# Reviewing a minibinder for a Pseudorhodobacter PAS domain-containing protein

The starting design is a 70-residue minibinder with three helices, set against a PAS domain-containing protein from Pseudorhodobacter. All structures and binding effects here are computed, and none is measured.

Target: MTQTFANATCSTSPVAQLRAYWEGLRPEGGLPQRAQIDPRGIESALSATFLIERVAPGIARFRIAGMDLADFMGMEVRGLPFSSLFSPAARPGLSTSLETLFQSPAILTMDMVAERGIGRPMLTARLLVMPLFDDLGRLTMGLGCMALSGNVGRSPRRFDVTGTTLTRLDRPTTPIARIPGFTPTVHQAETRQGFAQAAAQFDAPKAKTAAPYLRLVE

Starting binder: MSKKDLVELIKLDRKIYTNPNKDLDEQLKRRKKLYKKVFGDAKFKSIDYDVEDMSDEEIEKLAEEFLKNQ

Backbone model:
């Protein structure tokens, strides 16, 4: 059943699915808001999906991360700097790319290869990050995913970047990206699946940051 | 799990959050080890992202409250 679907053929599927989902939410000439993200709309990509927030120039942190990220890092990544996924040599370029993502804005894609070592076989990844407005209308959030190809081996796995593309976004004044008849919500009646744990992680309330707390994700 | 280890983990996260460009790989290695010591096999536990502004006393209180709700 749950055979090794983390094979190469599944490695790029989350990128295409997430890109199409994000484009479907995008108003003409604009960007989606964090509040529009419904995990039921990206169910098969959820384990590879994450949400980051810009907290300083060139620095973002994970707010939500699917299980695949925790698996190859060997730890829960929520709250950690996004740069945690990257080798030290890749981090300055990442910082520059993140600022372009948020300031232009732009879609970020990266081709990546994990550091090799004992128990750490060949592992490649394709990264996608797309900008979102936060709940206050600031362009500080990023919706993204990492599609892996190869075997994780012994965690943690950290990545060097082998290629970067920043696609600047147009902002037309008329709504063309609306898809009449397409239902971007996941209110199909039978969306019950066995991955409710990852979906619950994305449904966690957007808590005000006035008080620190710990919580378990279902 | 012990309160001491949980406090150490939260303090480590505060350090990582306030200076994410310094010794990050070393601190992540330490975090992985400590996280496992505190939470064992439980995954997806989260620590509030606002810990960078917490005092040592607030961290102690947070750890105590978490342990009471186990």
């Amino acid at each position: 059943m749950t055979q090794t679907f983390a094979n190469a053929t599944c490695s790029t599927s989350p990128v295409a699915q997430l890109r199409a989902y994000w484009e479907g939410l995008r108003p003409e000439g604009g960007l989606p808001q964090r509040a529009q993200i419904d995990p039921r709309g990206i169910e098969s990509a959820l384990s590879a999906t994450f949400l980051i927030e810009r907290v300083a120039p060139g620095i973002a942190r994970f707010r939500i991360a699917g299980m695949d990220l925790a698996d190859f890092m060997g730890m829960e990544v929520r709250g950690l700097p996004f740069s945690s996924l990257f080798s030290p040599a890749a981090r300055p370029g990442l910082s520059t790319s993140l600022e372009t993502l948020f300031q232009s804005p732009a879609i970020l894609t990266m081709d990546m290869v994990a550091e090799r070592g004992i128990g750490r076989p060949m592992l490649t990844a394709r990264l996608l990050v797309m900008p979102l407005f936060d709940d206050l209308g600031r362009l500080t959030m990023g919706l993204g995913c990492m599609a892996l190809s190869g075997n994780v081996g012994r965690s943690p796995r950290r990545f060097d970047v082998t290629g970067t593309t920043l696609t600047r976004l147009d902002r037309p004044t008329t709504p063309i990206a609306r898809i009449p008849g397409f239902t971007p919500t996941v209110h199909q009646a039978e969306t019950r699946q066995g991955f409710a744990q990852a979906a619950a992680q994305f449904d966690a309330p957007k808590a005000k940051t006035a008080a620190p707390y710990l919580r378990l994700v279902e | 799990m012990s309160k001491k280890d949980l406090v150490e983990l939260i303090k480590l996260d505060r350090k990582i959050y306030t200076n994410p460009n310094k010794d990050l790989d070393e601190q992540l290695k330490r975090r992985k080890k400590l996280y496992k010591k505190v939470f064992g096999d439980a995954k997806f536990k989260s620590i509030d992202y606002d810990v960078e502004d917490m005092s040592d006393e607030e961290i102690e209180k947070l750890a105590e409250e978490f342990l009471k709700n186990q």

The binder's second helix lies across the target's Gly74–Ser84 stretch, with binder Asp25 forming salt bridges to target Arg91 and Arg158. The first helix and its adjoining loop meet target Ile59, Arg61 and Pro81. A long loop after the second helix reaches target Asp71 and runs along the Pro212–Val217 tail. Each variant is made from the current lead, initially this design, and compared with it.

## P20W

Binder Pro20, in the loop after the first helix, rests on target Ile59 and Pro81. Introducing P20W decreases the predicted affinity. The variant has no reliable pose, so any explanation is tentative: tryptophan may be too bulky, or the turn may need proline's rigidity.

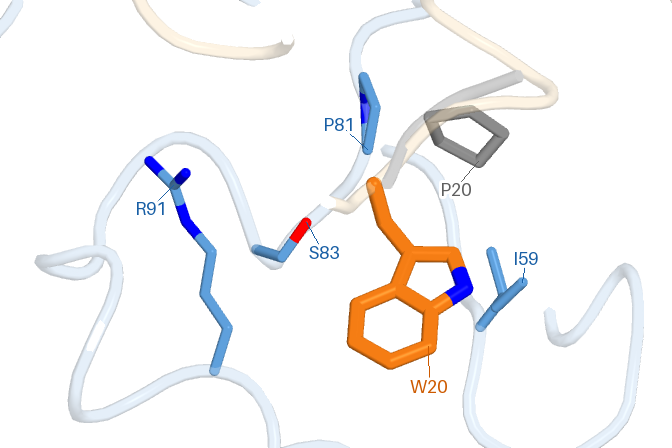
P20W near target Ile59, Pro81, Ser83 and Arg91, with the old side chain gray, the new one orange and target residues blue. Only one of the repeated predictions is pictured each time, with dashes for its possible hydrogen bonds; the text counts only contacts that most of the models share.

## K32F

Binder Lys32, on the second helix, lies against target Gly74 and Met75 and hydrogen-bonds to Ser155. Per the model, binding after K32F moves sharply upward. Phenylalanine gives up the hydrogen bonding but keeps the packing and adds target Pro156, while binder Ile16 and Tyr35 pick up target Leu80 and Met75, respectively. This largely nonpolar patch probably suits a ring better than a charged amine. The variant becomes the current lead.

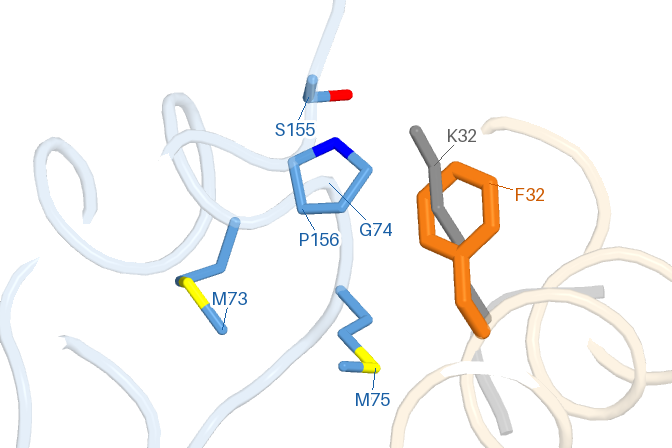
K32F with target Gly74, Met75, Ser155 and Pro156.

## L24F+K45W

Binder Leu24, on the second helix, contacts target Pro81 and Ser83, and Lys45, in the long loop, contacts target Leu216. With L24F+K45W introduced, predicted affinity falls steeply. No dependable pose emerges. Either aromatic could crowd the interface, but their effects cannot be separated.

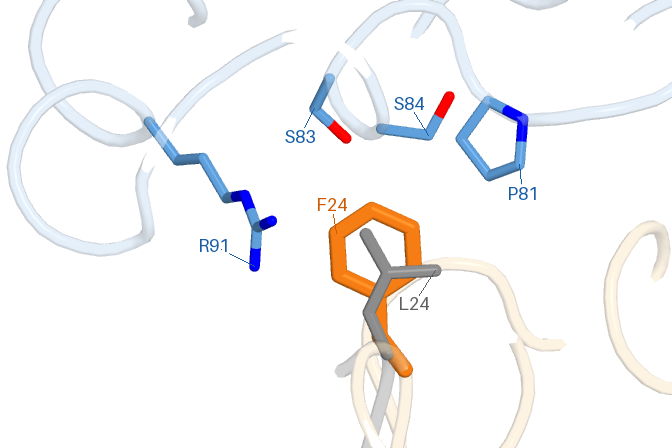
L24F with target Pro81, Ser83, Ser84 and Arg91.

## I16Q+D48E

Binder Ile16, on the first helix, covers target Leu80 and Pro81, while loop residue Asp48 touches target Tyr213. Introducing I16Q+D48E lowers the computed affinity. Glu48 gains a salt bridge to target Arg78, but Gln16 loses Leu80 and binder Pro20 leaves Pro81. Lost nonpolar packing may outweigh the new charge pair, although neither mutation is tested alone.

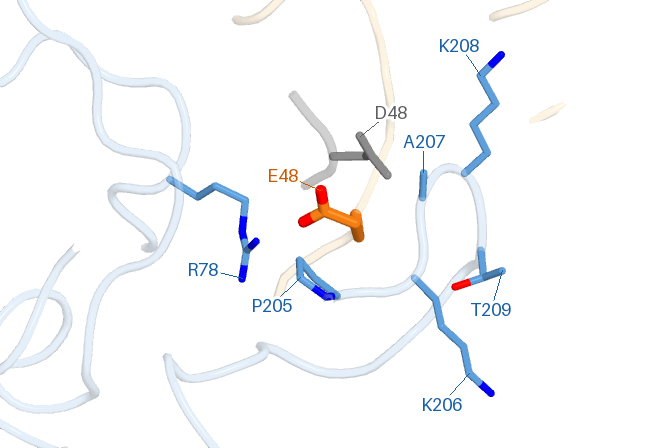
D48E near target Arg78 and Pro205–Thr209, with the old binder laid onto the new pose.

## E52V

Binder Glu52, in the long loop, forms a salt bridge with target Arg61. Modelled binding after E52V moves downward. Valine finds no lasting partner, and the backbone hydrogen bond between binder Tyr17 and Arg61 also disappears. The acid likely helps secure this edge of the interface.

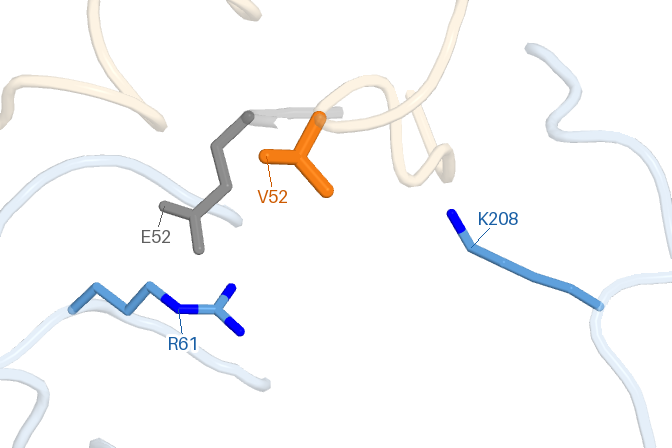
E52V with target Arg61 and Lys208.

## K36S+F44R

Binder Lys36, on the second helix, grazes target Gly74, and loop residue Phe44 now only brushes target Met67, Glu76 and Val217. With K36S+F44R introduced, predicted affinity holds about steady. Ser36 makes no persistent contact, and Arg44 settles against Met67. The old side chains may contribute little, or the effects may cancel. The current lead stays as it is.

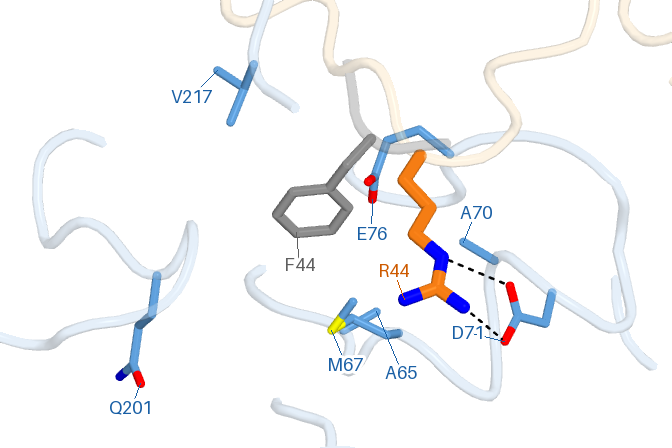
F44R near target Met67, Ala70, Glu76 and Val217.

## F44R+D48G

Here the same mutation of the loosely placed binder Phe44 is paired with removing the Asp48 side chain, which touches target Tyr213. Introducing F44R+D48G increases the predicted affinity. Arg44 lies against target Val217 and Arg215, despite the latter's like charge. Gly48 has no stable contact, and binder Lys43 gains target Ala70.

These contacts offer no clear explanation. Glycine may let the loop settle more comfortably, but its contribution is not isolated. Both mutations enter the current lead.

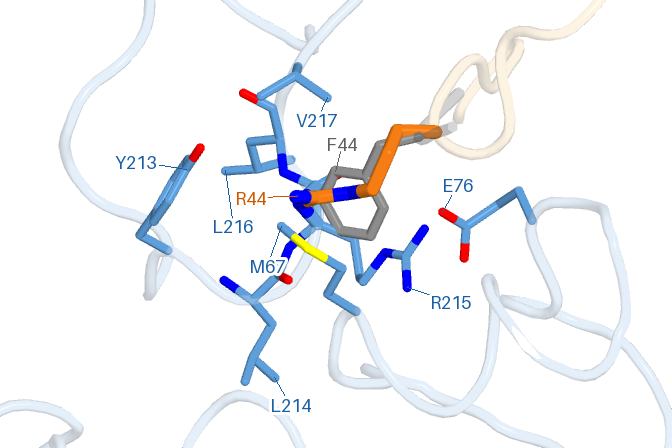
F44R beside target Met67, Glu76 and Tyr213–Val217.

## R44Q

Binder Arg44 sits against target Val217 and the similarly charged Arg215. Per the model, binding after R44Q moves neither up nor down to any real degree. Glutamine contacts target Met67 and Val217 and avoids the charge opposition. Arginine itself therefore seems dispensable in this pose, though the current lead retains it.

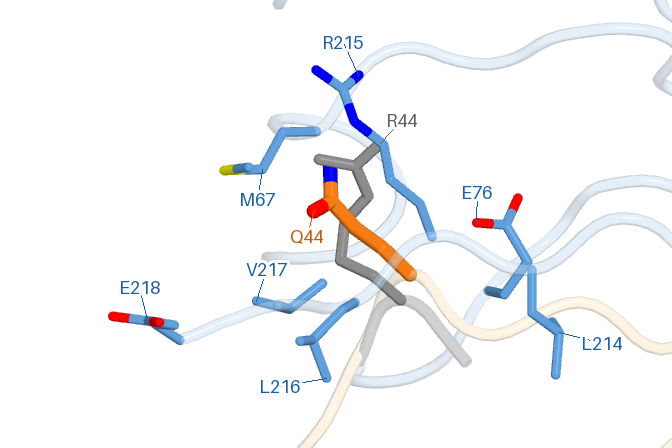
R44Q with target Met67, Glu76, Arg215 and Val217.

## D25R+Y49I

Binder Asp25, on the second helix, pairs with target Arg91 and Arg158, while loop residue Tyr49 has no consistent contact in the current lead. With D25R+Y49I introduced, computed affinity drops heavily. The pose is uncertain. Placing arginine opposite target arginines is the obvious suspect, though Y49I may share responsibility.

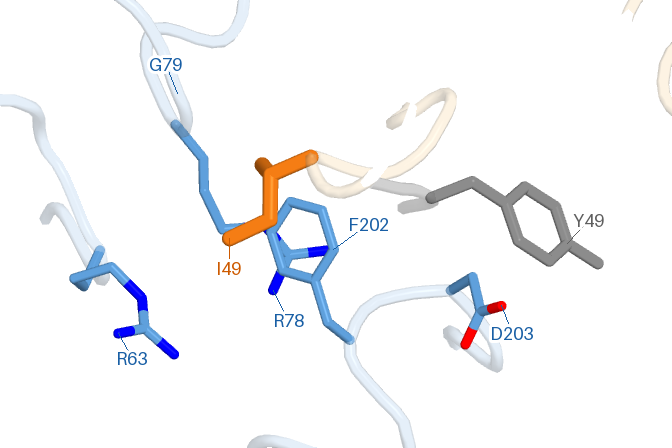
Y49I near target Arg63, Arg78 and Gly79, with the variant laid onto the earlier design's pose.

## L24M

Binder Leu24 now sits against target Ser83 and Arg91. Introducing L24M decreases the modelled affinity. Methionine also reaches target Pro81 and Ser84, but the pose shifts and binder Lys43 loses target Ala70. The longer, more flexible side chain may seat the helix less well despite touching more of the target.

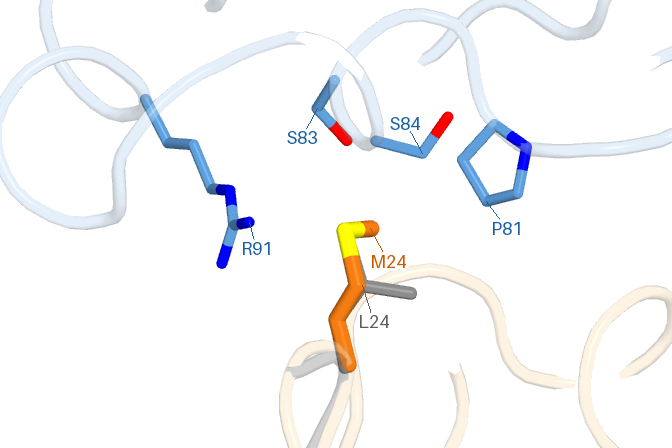
L24M with target Pro81, Ser83, Ser84 and Arg91.

## K36E+F66L

Neither binder Lys36 nor Phe66, on the third helix, keeps a regular contact with the target. Predicted binding after K36E+F66L moves downward. The binder shifts, Leu66 meets target Leu216, and Glu36 remains unengaged. The contacts do not account for the loss, which could involve the binder's overall charge or internal packing.

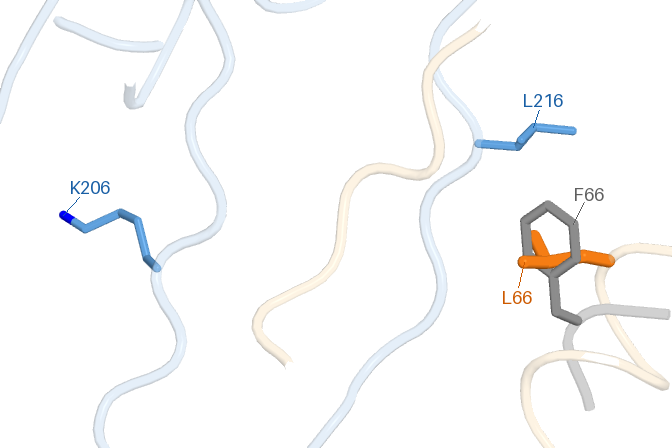
F66L with target Lys206 and Leu216.

## L28I+R44K

Binder Leu28, midway along the second helix, touches target Ser84, while Arg44 lies by target Arg215 and Val217. With L28I+R44K introduced, predicted affinity rises. In the shifted pose, Ile28 contacts both target Leu80 and Ser84. Lys44 turns from the tail to pack against target Met67 and Ala70, hydrogen-bond to the Ala65 backbone and form a salt bridge with Glu76.

Exchanging a like-charged neighbor for an opposite one plausibly helps, as may the helix packing, but the credit belongs to the pair. This variant becomes the current lead.

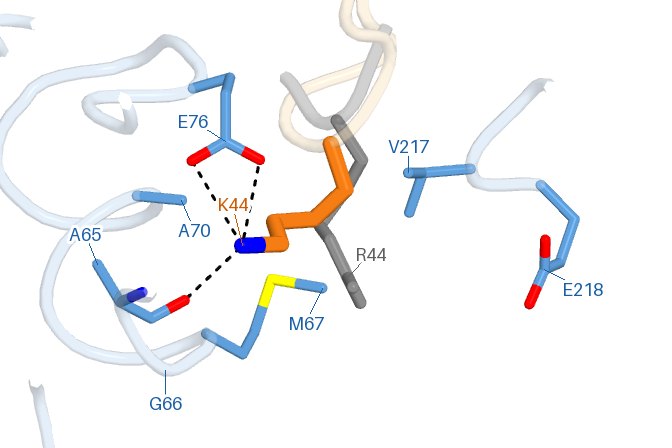
R44K with target Ala65, Met67, Ala70 and Glu76.

## I47E+E52D

In the binder's long loop, Ile47 has no steady partner and Glu52 pairs with target Arg61. Introducing I47E+E52D greatly decreases the predicted affinity. Asp52 keeps that salt bridge and Glu47 adds one to target Arg215. However, the pose moves: binder Tyr17 leaves Arg61, and binder Lys43 loses target Ala70 and its backbone hydrogen bond to Glu76. Satisfying the acids may pull the loop out of place.

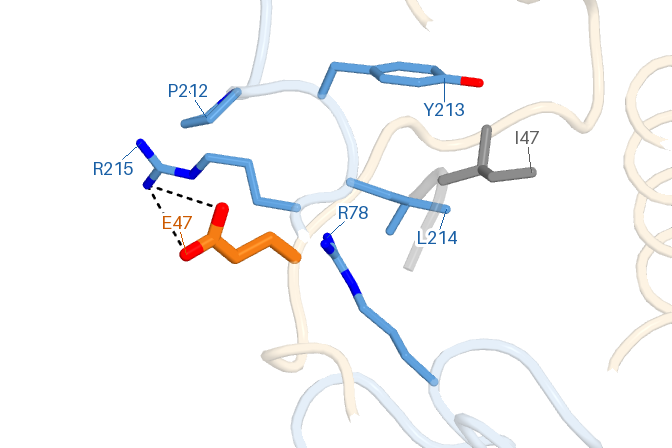
I47E near target Arg78 and Pro212–Arg215, with the old binder laid onto the new pose.

## K45Y

Binder Lys45 now only skims target Glu76 and Glu218. Per the model, binding after K45Y moves downward. The pose shifts, and tyrosine makes just glancing contact with target Glu76 and Arg215. Lysine may supply a useful attraction to the nearby acids even without close packing.

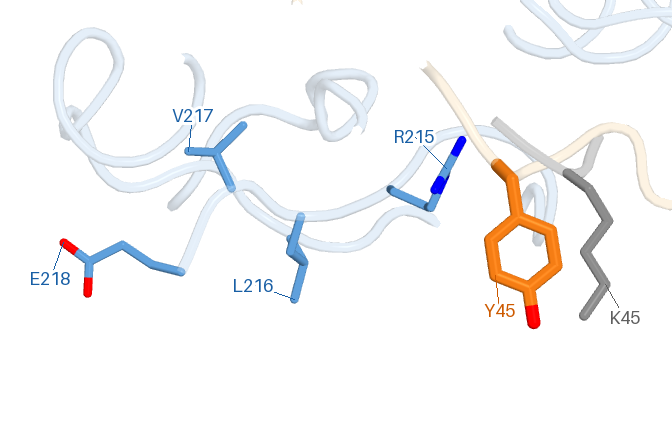
K45Y beside target Arg215–Glu218.

## I28L+K43I

Binder Ile28 contacts target Leu80 and Ser84. Loop residue Lys43 rests on target Ala70, forms a salt bridge with Asp71 and makes a backbone hydrogen bond with Glu76. With I28L+K43I introduced, computed affinity falls sharply.

Leu28 keeps the same partners. Ile43 packs against target Met67, Ala70 and Asp71 but lacks the polar links, and binder Lys44 loses target Ala65 as the pose shifts. Disrupted loop anchoring is the likelier cause, though the return to Leu28 may contribute.

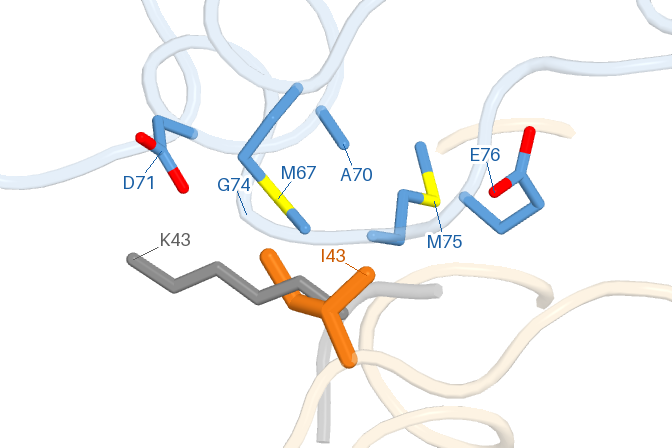
K43I with target Met67, Ala70, Asp71 and Glu76.

## K43L+K45D

Binder Lys43 ties the loop to target Asp71 and Glu76, and Lys45 lies loosely near target Glu76 and Glu218. Introducing K43L+K45D lowers the predicted affinity. Leu43 spreads onto target Met67, Gly74 and Met75 but loses the salt bridge, while Asp45 puts negative charge beside Glu76. The pose shifts, and binder Lys44 loses several contacts. Both mutations plausibly weaken the match to this acidic surface.

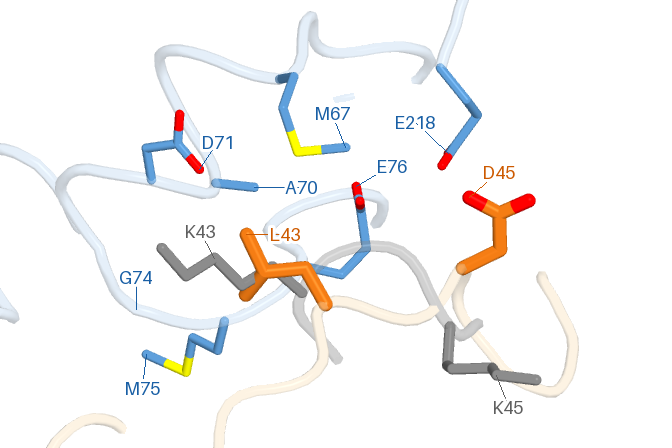
K43L+K45D with target Met67, Asp71, Glu76 and Glu218.

## K45L

Binder Lys45, with its light contact to target Glu76 and Glu218, is again changed alone. Modelled binding after K45L moves downward. Leucine packs against target Glu76, Leu214 and Leu216, while binder Tyr17 loses target Leu80. Every replacement tried at position 45 removes the positive charge and appears in a variant predicted to bind less well, suggesting that the charge matters more than added packing.

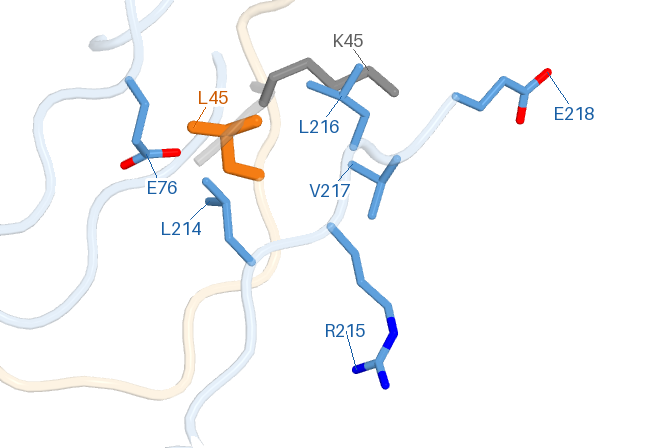
K45L with target Glu76, Leu214, Leu216 and Glu218.

## The overall design and what this target wants

The best design comes from the L28I+R44K variant and carries L28I+K32F+F44K+D48G relative to the start. It is predicted to bind far better than the starting design, and its modelled interface is confident.

Final binder: MSKKDLVELIKLDRKIYTNPNKDLDEQIKRRFKLYKKVFGDAKKKSIGYDVEDMSDEEIEKLAEEFLKNQ

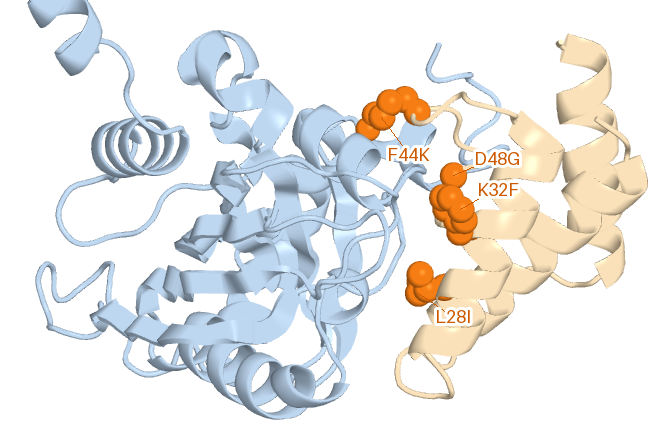
The final complex, with the target pale blue, the binder pale orange and side chains that differ from the start shown as orange spheres.

The predictions favor a nonpolar center. The clearest gain is phenylalanine at binder position 32, against target Gly74, Met75 and Pro156. Binder Ile16, Tyr17, Pro20, Ile28 and Tyr35 extend the packing over target Met75, Leu80 and Pro81, with Leu24 alongside on target Ser83 and Arg91.

Around that center, they favor complementary charges: binder Glu52 facing target Arg61, Asp25 facing target Arg91 and Arg158, and lysines at binder positions 43–45 near target Asp71 and Glu76. The evidence from single mutations is most direct for Glu52 and Lys45. Support for Asp25, Lys43, Lys44, Ile28 and Gly48 comes from paired changes.

The predictions argue against tryptophan at binder position 20, longer or bulkier side chains at 24, charge reversal at 25 and removing the positive charge at 43 or 45. Added contacts with the target's tail are no dependable route to stronger predicted binding, and the final design keeps no steady hold on it.